The target is a GyrI-like domain-containing protein from Paenibacillus.

Target sequence: MMTRQEEGFHLECKVLECGERKLIGIEIVCPFQEMETEIPKAWLAMKNRIRELNGLVNDGILYGMYPQESDNPDPGQCYYYICAEVHAEQPVPEGMVRIDIPPQKYVSCVYRGPIKQFYTAYAKVNAFIASEGYVHNRKAYVLELKGPRTNVLDKETQENELELRIPIE

Starting minibinder sequence: MDLREALRELRRFVKENKEELLKNFGFPLYHFYASARYHVAAAEAIGDKELEKEALDFVKEIEKDIEEYLKKLREKKKQ

Predicted starting complex, target first:
């Protein structure tokens, strides 16, 4: 019987329906060119501070999240969030924000490999959306779930695992 | 895939998908920008000056695309 490894690194898209979610985490607002520095810093900060939250969902999973269409009058700024999902409403620690996501349908693709090639997950999901006739919901957050073994500081390792969730109508 | 082929494939993908990438404003292009900058560093480390120049040109292309997009967004907000 062939193993998963022998089948290769096949990226499979699927449709996923998620219920209401409560997330608490760190907001990053900075110029586009600074994201390379700010995101790893915030990721490490969130990992160190996740213990300040109660009732964690999906232990060890951090949500990278960003809004798609921006009404922000400051076009030099990019917005990104690194959050953990929690079961219940709770006080928001200093320096963190709360984001509530309503029920939402996604096309999901799990990527395993070097982070430098994660862009291929975007290509695959976009192709799947087009071929299946779905409509991309640009009013919702795009989600990038980072698995427990994912190290955003090591862009070369084949062991990084990320899940891209692109919202659809 | 070697470093040069990887850079050229990345550059082609961005060119072919530019409108879609810009609609998500910033962050999808961040992944491509970070990868382009990785190629600059990698080319520099192996002493490949032609690859370094090619990667730098791609970095500048992404930055220019971002600047043009932001200019268009500012013009739309004024309407």

Every structure here, and every gain, loss or tie, is an estimate from computation rather than a measurement.

## Step 1: Positions 25 and 31

We begin with two binder mutations, Phe25 to Val and His31 to Arg. Phe25, in a loop, rests on the target's Gln77 and Cys78. His31, in helix 2, lies against target Phe118 and Tyr122 and hydrogen-bonds to Glu144.

Predicted binding is about unchanged, so the starting design remains our template. Arg31 forms a salt bridge with Glu144, but leaves Tyr122 and sits near the target's positive Lys146, while Val25 makes little contact. Gains and losses may cancel.

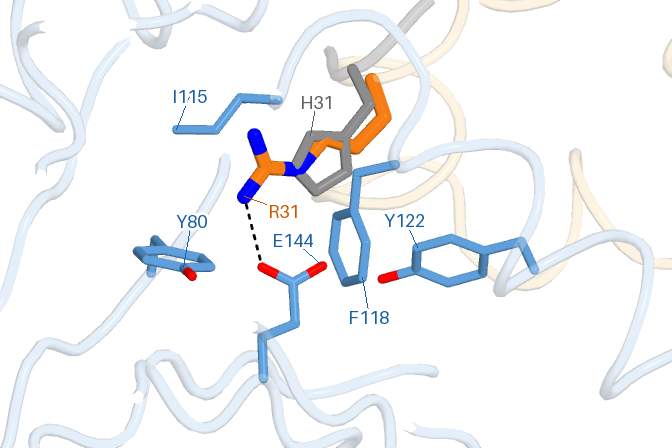
His31 to Arg, with the old side chain in gray, the new in orange, and target residues including Phe118, Tyr122 and Glu144 in blue. Throughout, dashed lines are the polar contacts of just the one model drawn; a bond that most other predictions lack is treated as absent in the text.

## Step 2: Positions 27 and 70

Next come Phe27 to Val and Leu70 to Phe. Phe27, in helix 2, contacts target Ile39, Tyr66, Tyr80 and Glu144. Leu70, in helix 3, only grazes target Pro75 and Gly76.

The pair is predicted to boost binding and gives us a new template. Val27 keeps both tyrosines and adds target Met35, while Phe70 spreads across target Pro75 through Cys78. Relieved crowding or broader packing could explain the gain, and we cannot separate them.

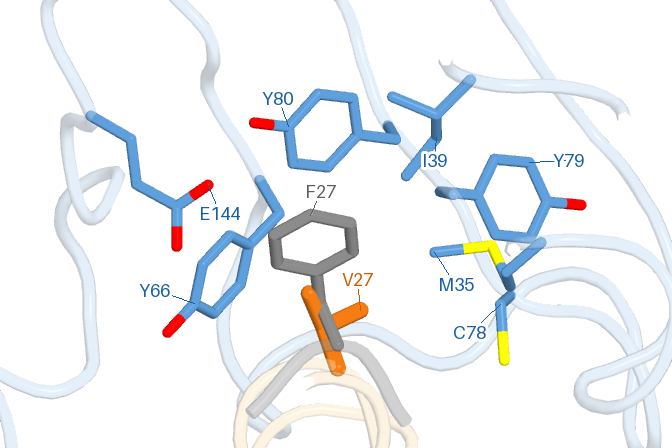
Phe27 to Val, beside target Met35, Ile39, Tyr66 and Tyr80.

## Step 3: Positions 13, 25 and 74

Now we try Phe13 to Trp, Phe25 to Leu and Arg74 to Met. Phe13, in helix 1, touches target Ala123, and Arg74, in helix 3, touches target Pro75. In this template, Phe25 lies against target Pro67, Gln68 and Asn72.

The prediction hardly moves, and the template stays. Trp13 additionally reaches target Tyr122 and Asn126, and Met74 retains Pro75, but Leu25 merely brushes the target, perhaps offsetting any benefit.

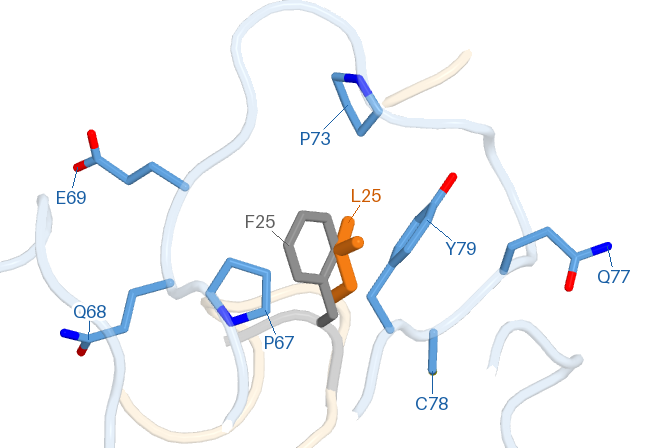
Phe25 to Leu, near target Pro67, Gln68, Gln77 and Cys78.

## Step 4: Positions 25 and 30

Here Phe25 to Asn accompanies Tyr30 to Leu. Phe25 has the same partners as before, and Tyr30, in helix 2, covers target Phe32, Met35, Glu36 and Ile39.

Again predicted binding holds level, and neither mutation is kept. Asn25 hydrogen-bonds to target Asn72 and the Pro67 backbone, while the shorter Leu30 loses Glu36 and Ile39. Lost packing may mask a better loop fit.

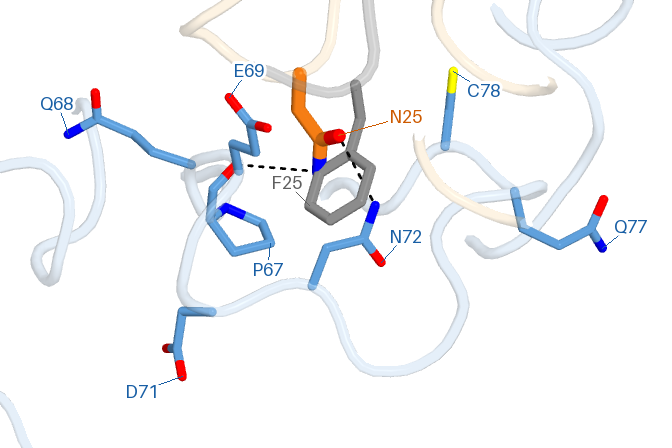
Phe25 to Asn, with target Pro67, Gln68 and Asn72.

## Step 5: Position 25

This step makes one mutation, Phe25 to Ser, removing the ring from target Pro67, Gln68 and Asn72.

It is predicted to boost binding greatly, and Ser25 enters the template. Serine hydrogen-bonds to the Pro67 backbone and still touches Gln68. A small polar side chain probably suits this exposed backbone better than a bulky ring. Asparagine made a similar bond without a net gain, so either size matters too or its companion mutation hid the benefit.

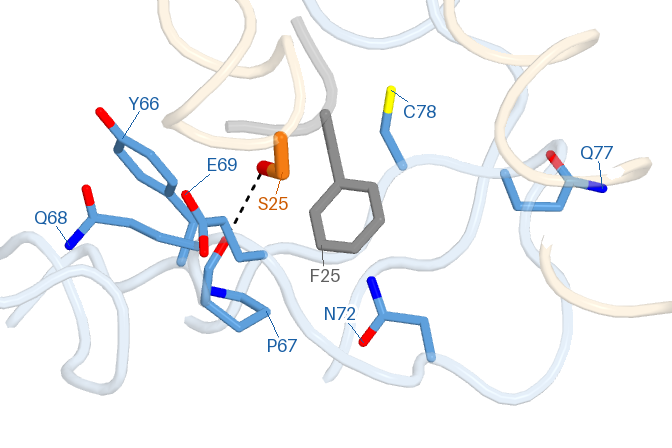
Phe25 to Ser, with target Pro67 and Gln68.

## Step 6: Positions 31 and 73

Consider His31 to Trp with Leu73 to Arg. His31 sits on target Phe118 and Tyr122 and bonds to Glu144, while Leu73, in helix 3, skims target Pro75.

Together they are predicted to diminish binding, so we keep the template. Trp31 preserves the hydrogen bond and adds packing on target Ile115 and Glu144. Arg73 makes only glancing contacts. These contacts don't explain the decline, and either mutation could be responsible.

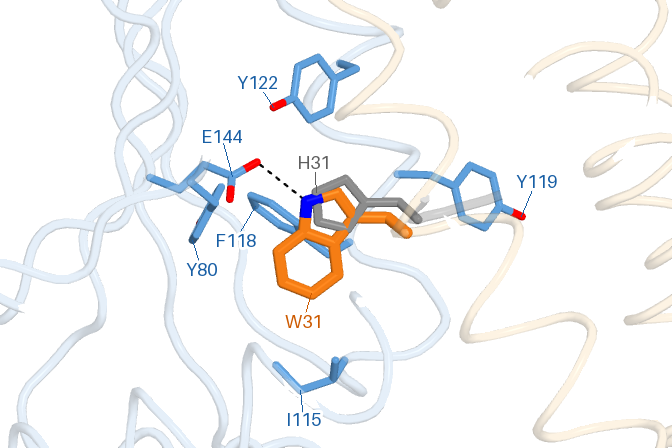
His31 to Trp, among target Ile115, Phe118, Tyr122 and Glu144.

## Step 7: Positions 10, 24 and 31

This time His31 to Trp comes with Leu10 to Met and Asn24 to Gly. His31 has the partners we just saw. Leu10, in helix 1, touches target Tyr119, and Asn24, in the loop, lightly brushes target Tyr66, Gln68, Arg138 and Val142.

A large boost in binding is predicted, and all three join the template. Met10 stays on Tyr119. Trp31 nestles against target Phe118, Tyr119 and Tyr122, still bonded to Glu144. Gly24 makes a backbone-to-backbone hydrogen bond with Gln68, and the binder's Ser25 shifts to touch target Cys78 and bond to the Tyr79 backbone.

Glycine's flexibility may let the loop settle while tryptophan fills an aromatic pocket, though no one mutation can take the credit.

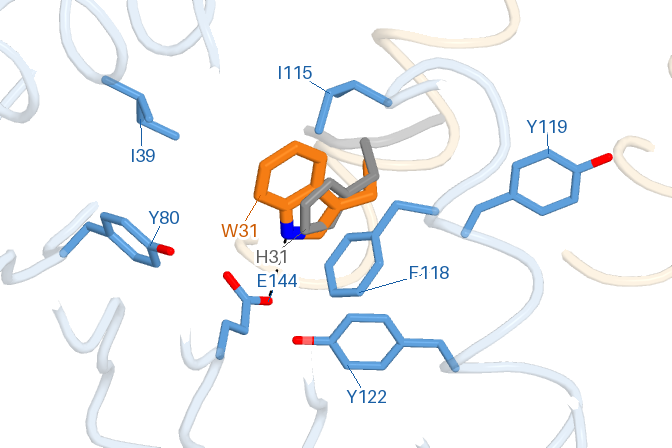
His31 to Trp, among target Phe118, Tyr119, Tyr122 and Glu144.

## Step 8: Position 27

What about Val27 to Trp? The valine currently sits against target Tyr66 and Tyr80.

This is predicted to diminish binding sharply, and valine stays. Trp27 adds target Met35 and Ile39, but the binder's Gly24 and Ser25 both lose their hydrogen bonds to the target. The large ring probably displaces the neighboring loop, which fits the earlier gain when Phe27 was replaced.

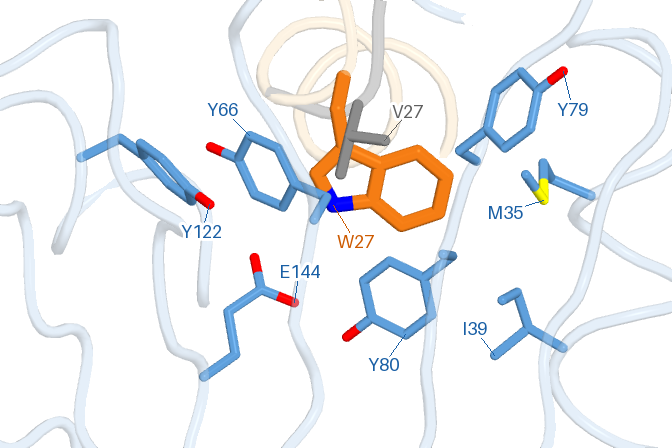
Val27 to Trp, with target Met35, Ile39, Tyr66 and Tyr80.

## Step 9: Positions 31, 32 and 38

Helix 2 receives Trp31 to Tyr, Phe32 to Asp and Tyr38 to Glu. Trp31 occupies the aromatic pocket, the binder's Phe32 leans on target Tyr119, and Tyr38 packs against and hydrogen-bonds to target Lys116.

The trio is predicted to diminish binding substantially and is dropped. Tyr31 keeps the bond to target Glu144 but loses Tyr119 and Tyr122. Asp32 puts a charge against Tyr119, and Glu38 pairs with target Lys155 but approaches the negative Glu156. Both loop hydrogen bonds also disappear. Reduced aromatic packing and awkward charges may each contribute.

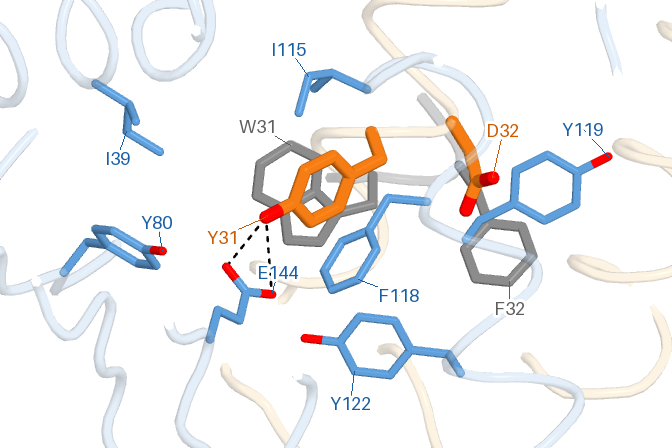
Trp31 to Tyr and Phe32 to Asp, near target Phe118, Tyr119, Tyr122 and Glu144.

## Step 10: Positions 12 and 63

We turn to Arg12 to Asp and Glu63 to Leu. Arg12, in helix 1, has no stable target partner, and Glu63, in helix 3, just reaches target Gln33.

Binding is predicted to stay much the same, and the template stands. Asp12 also makes no lasting contact. Leu63 settles against target Phe32 and Gln33, perhaps too peripherally to matter.

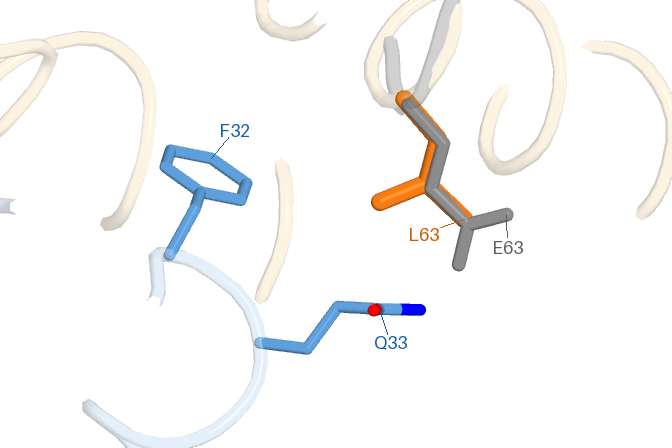
Glu63 to Leu, beside target Phe32 and Gln33.

## Step 11: Positions 13, 37 and 74

The mutations here are Phe13 to Ile, Arg37 to Met and Arg74 to Lys. Phe13 touches target Ala123, Arg37 in helix 2 forms a salt bridge with target Glu36, and Arg74 touches target Pro75.

The predicted effect is neutral, and none is adopted. Ile13 and Lys74 retain their partners. Met37 gives up the salt bridge, but the binder's Tyr30 gains a hydrogen bond to Glu36, possibly compensating.

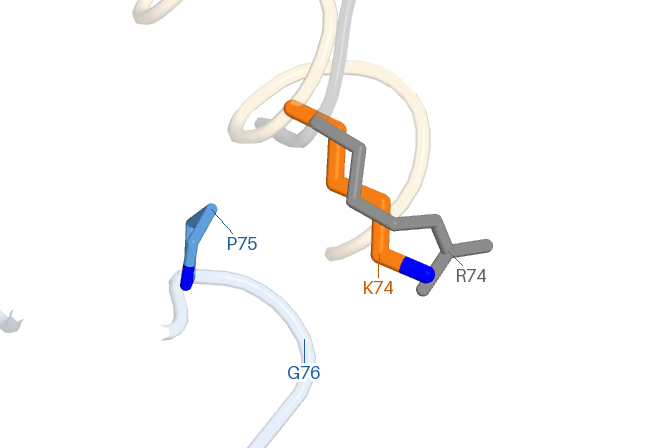
Arg74 to Lys, beside target Pro75 and Gly76.

## Step 12: Position 73

Now Leu73 to Arg is tried alone. In this template, the leucine rests on target Pro75.

The mutation is predicted to diminish binding severely, so leucine remains. Arg73 still contacts Pro75, yet both loop hydrogen bonds vanish. A long, charged side chain may shift how the binder sits, although the local contacts don't show how. This also makes Arg73 the likelier cause of the decline in step 6.

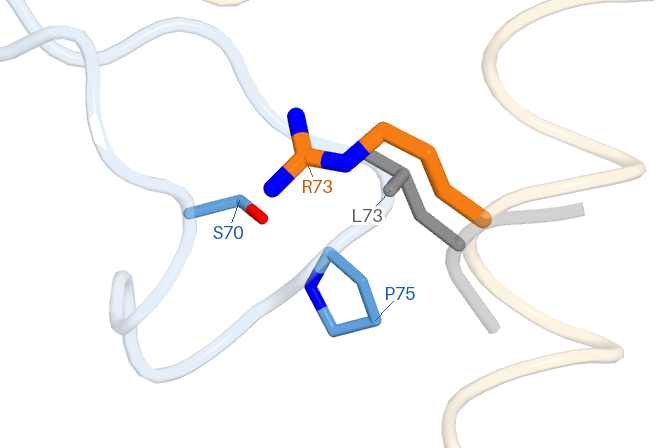
Leu73 to Arg, near target Ser70 and Pro75.

## Step 13: Positions 29 and 77

Take Leu29 to Phe with Lys77 to Gln. Leu29, in helix 2, touches target Phe32. Lys77, in helix 3, forms a salt bridge with target Asp71, hydrogen-bonds to the Asn72 backbone and lies against Pro75.

The pair is predicted to diminish binding strongly and is set aside. Phe29 keeps its partner, but Gln77 retains only Pro75, and the binder loop loses both hydrogen bonds. Removing lysine's charge plausibly releases an anchor, though the added bulk at 29 could also hurt.

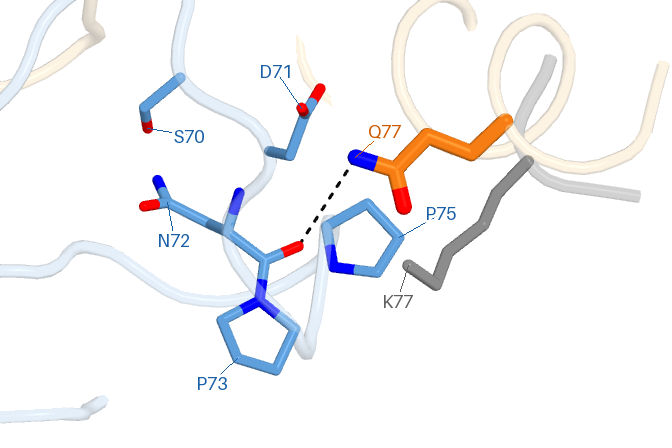
Lys77 to Gln, with target Asp71, Asn72 and Pro75.

## Step 14: Positions 24 and 70

Next are Gly24 to Leu and Phe70 to Met. Gly24 bonds to the backbone of target Gln68, and Phe70 covers target Gly76 and Gln77.

Predicted binding diminishes steeply, and the template is retained. Leu24 touches target Gln68, Tyr122 and His136, but the backbone bond is gone, as is the binder's Ser25 bond to target Tyr79. Met70 keeps only Gly76. Leucine may disfavor the loop shape that glycine allows, and the lost ring may add to the cost.

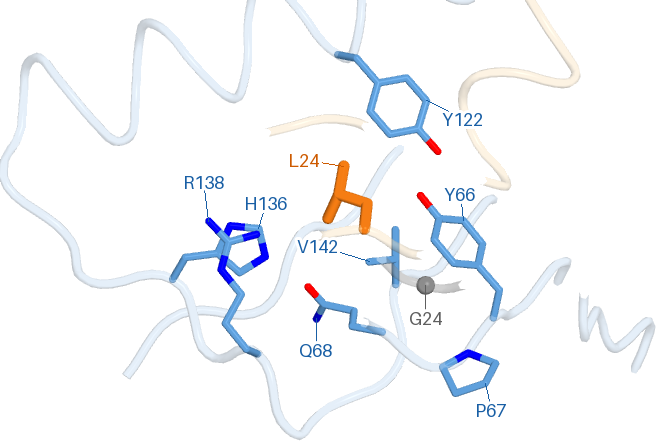
Gly24 to Leu, near target Gln68, Tyr122 and His136.

## Step 15: Position 63

Here we make Glu63 to Trp, where the glutamate has only slight contact with target Gln33.

Tryptophan is predicted to diminish binding heavily and is not kept. It touches target Phe32 and Gln33, as leucine did. However, the binder's Leu29 loses target Phe32, and Ser25 loses target Cys78 and Tyr79. Since leucine was tolerated, excess bulk is the likely problem.

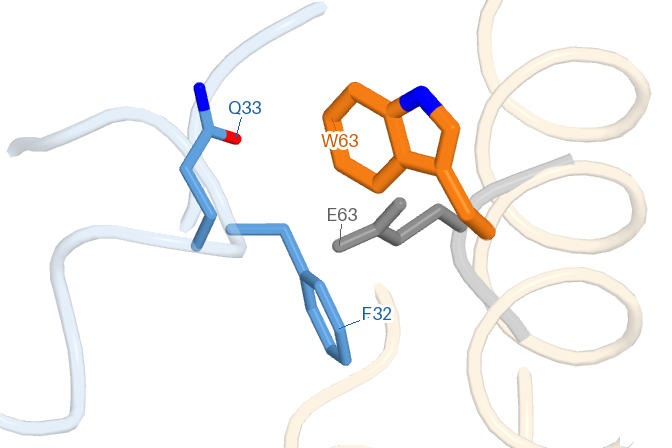
Glu63 to Trp, beside target Phe32 and Gln33.

## What the target wants

The best design comes from step 7 and is predicted to bind far better than the start, with a confidently modelled interface. It carries Leu10 to Met, Asn24 to Gly, Phe25 to Ser, Phe27 to Val, His31 to Trp and Leu70 to Phe.

Final sequence: MDLREALREMRRFVKENKEELLKGSGVPLYWFYASARYHVAAAEAIGDKELEKEALDFVKEIEKDIEEYFKKLREKKKQ

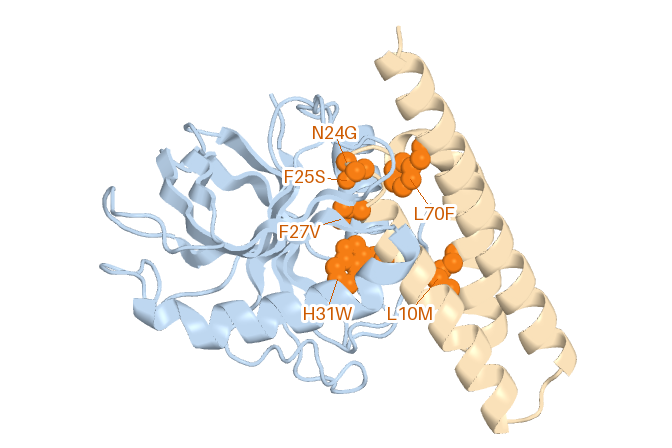
The final complex, with the target in pale blue, the binder in pale orange and the mutated side chains as orange spheres.

The predictions favor small binder residues in and beside the loop: Gly24 and Ser25 to bond with the target backbone at Gln68 and Tyr79, and a compact Val27 against target Tyr66 and Tyr80.

In helix 2, they favor a large aromatic hydrogen-bond donor at 31, facing target Phe118, Tyr119, Tyr122 and Glu144, with the binder's Phe32 and Tyr38 retained. In helix 3, they favor nonpolar Phe70 and Leu73 along target Pro75 to Gln77, and a positive Lys77 opposite target Asp71. Several of these preferences rest on combined mutations. Binder positions 12, 13, 37 and 74 appear more forgiving.

The predictions argue against tryptophan at 27 or 63, arginine at 73, and probably bulk at 24 or acids at 32 and 38. Every large predicted loss comes with Ser25 losing its bond to target Tyr79, so extra contacts appear to be a poor trade when they unseat that loop.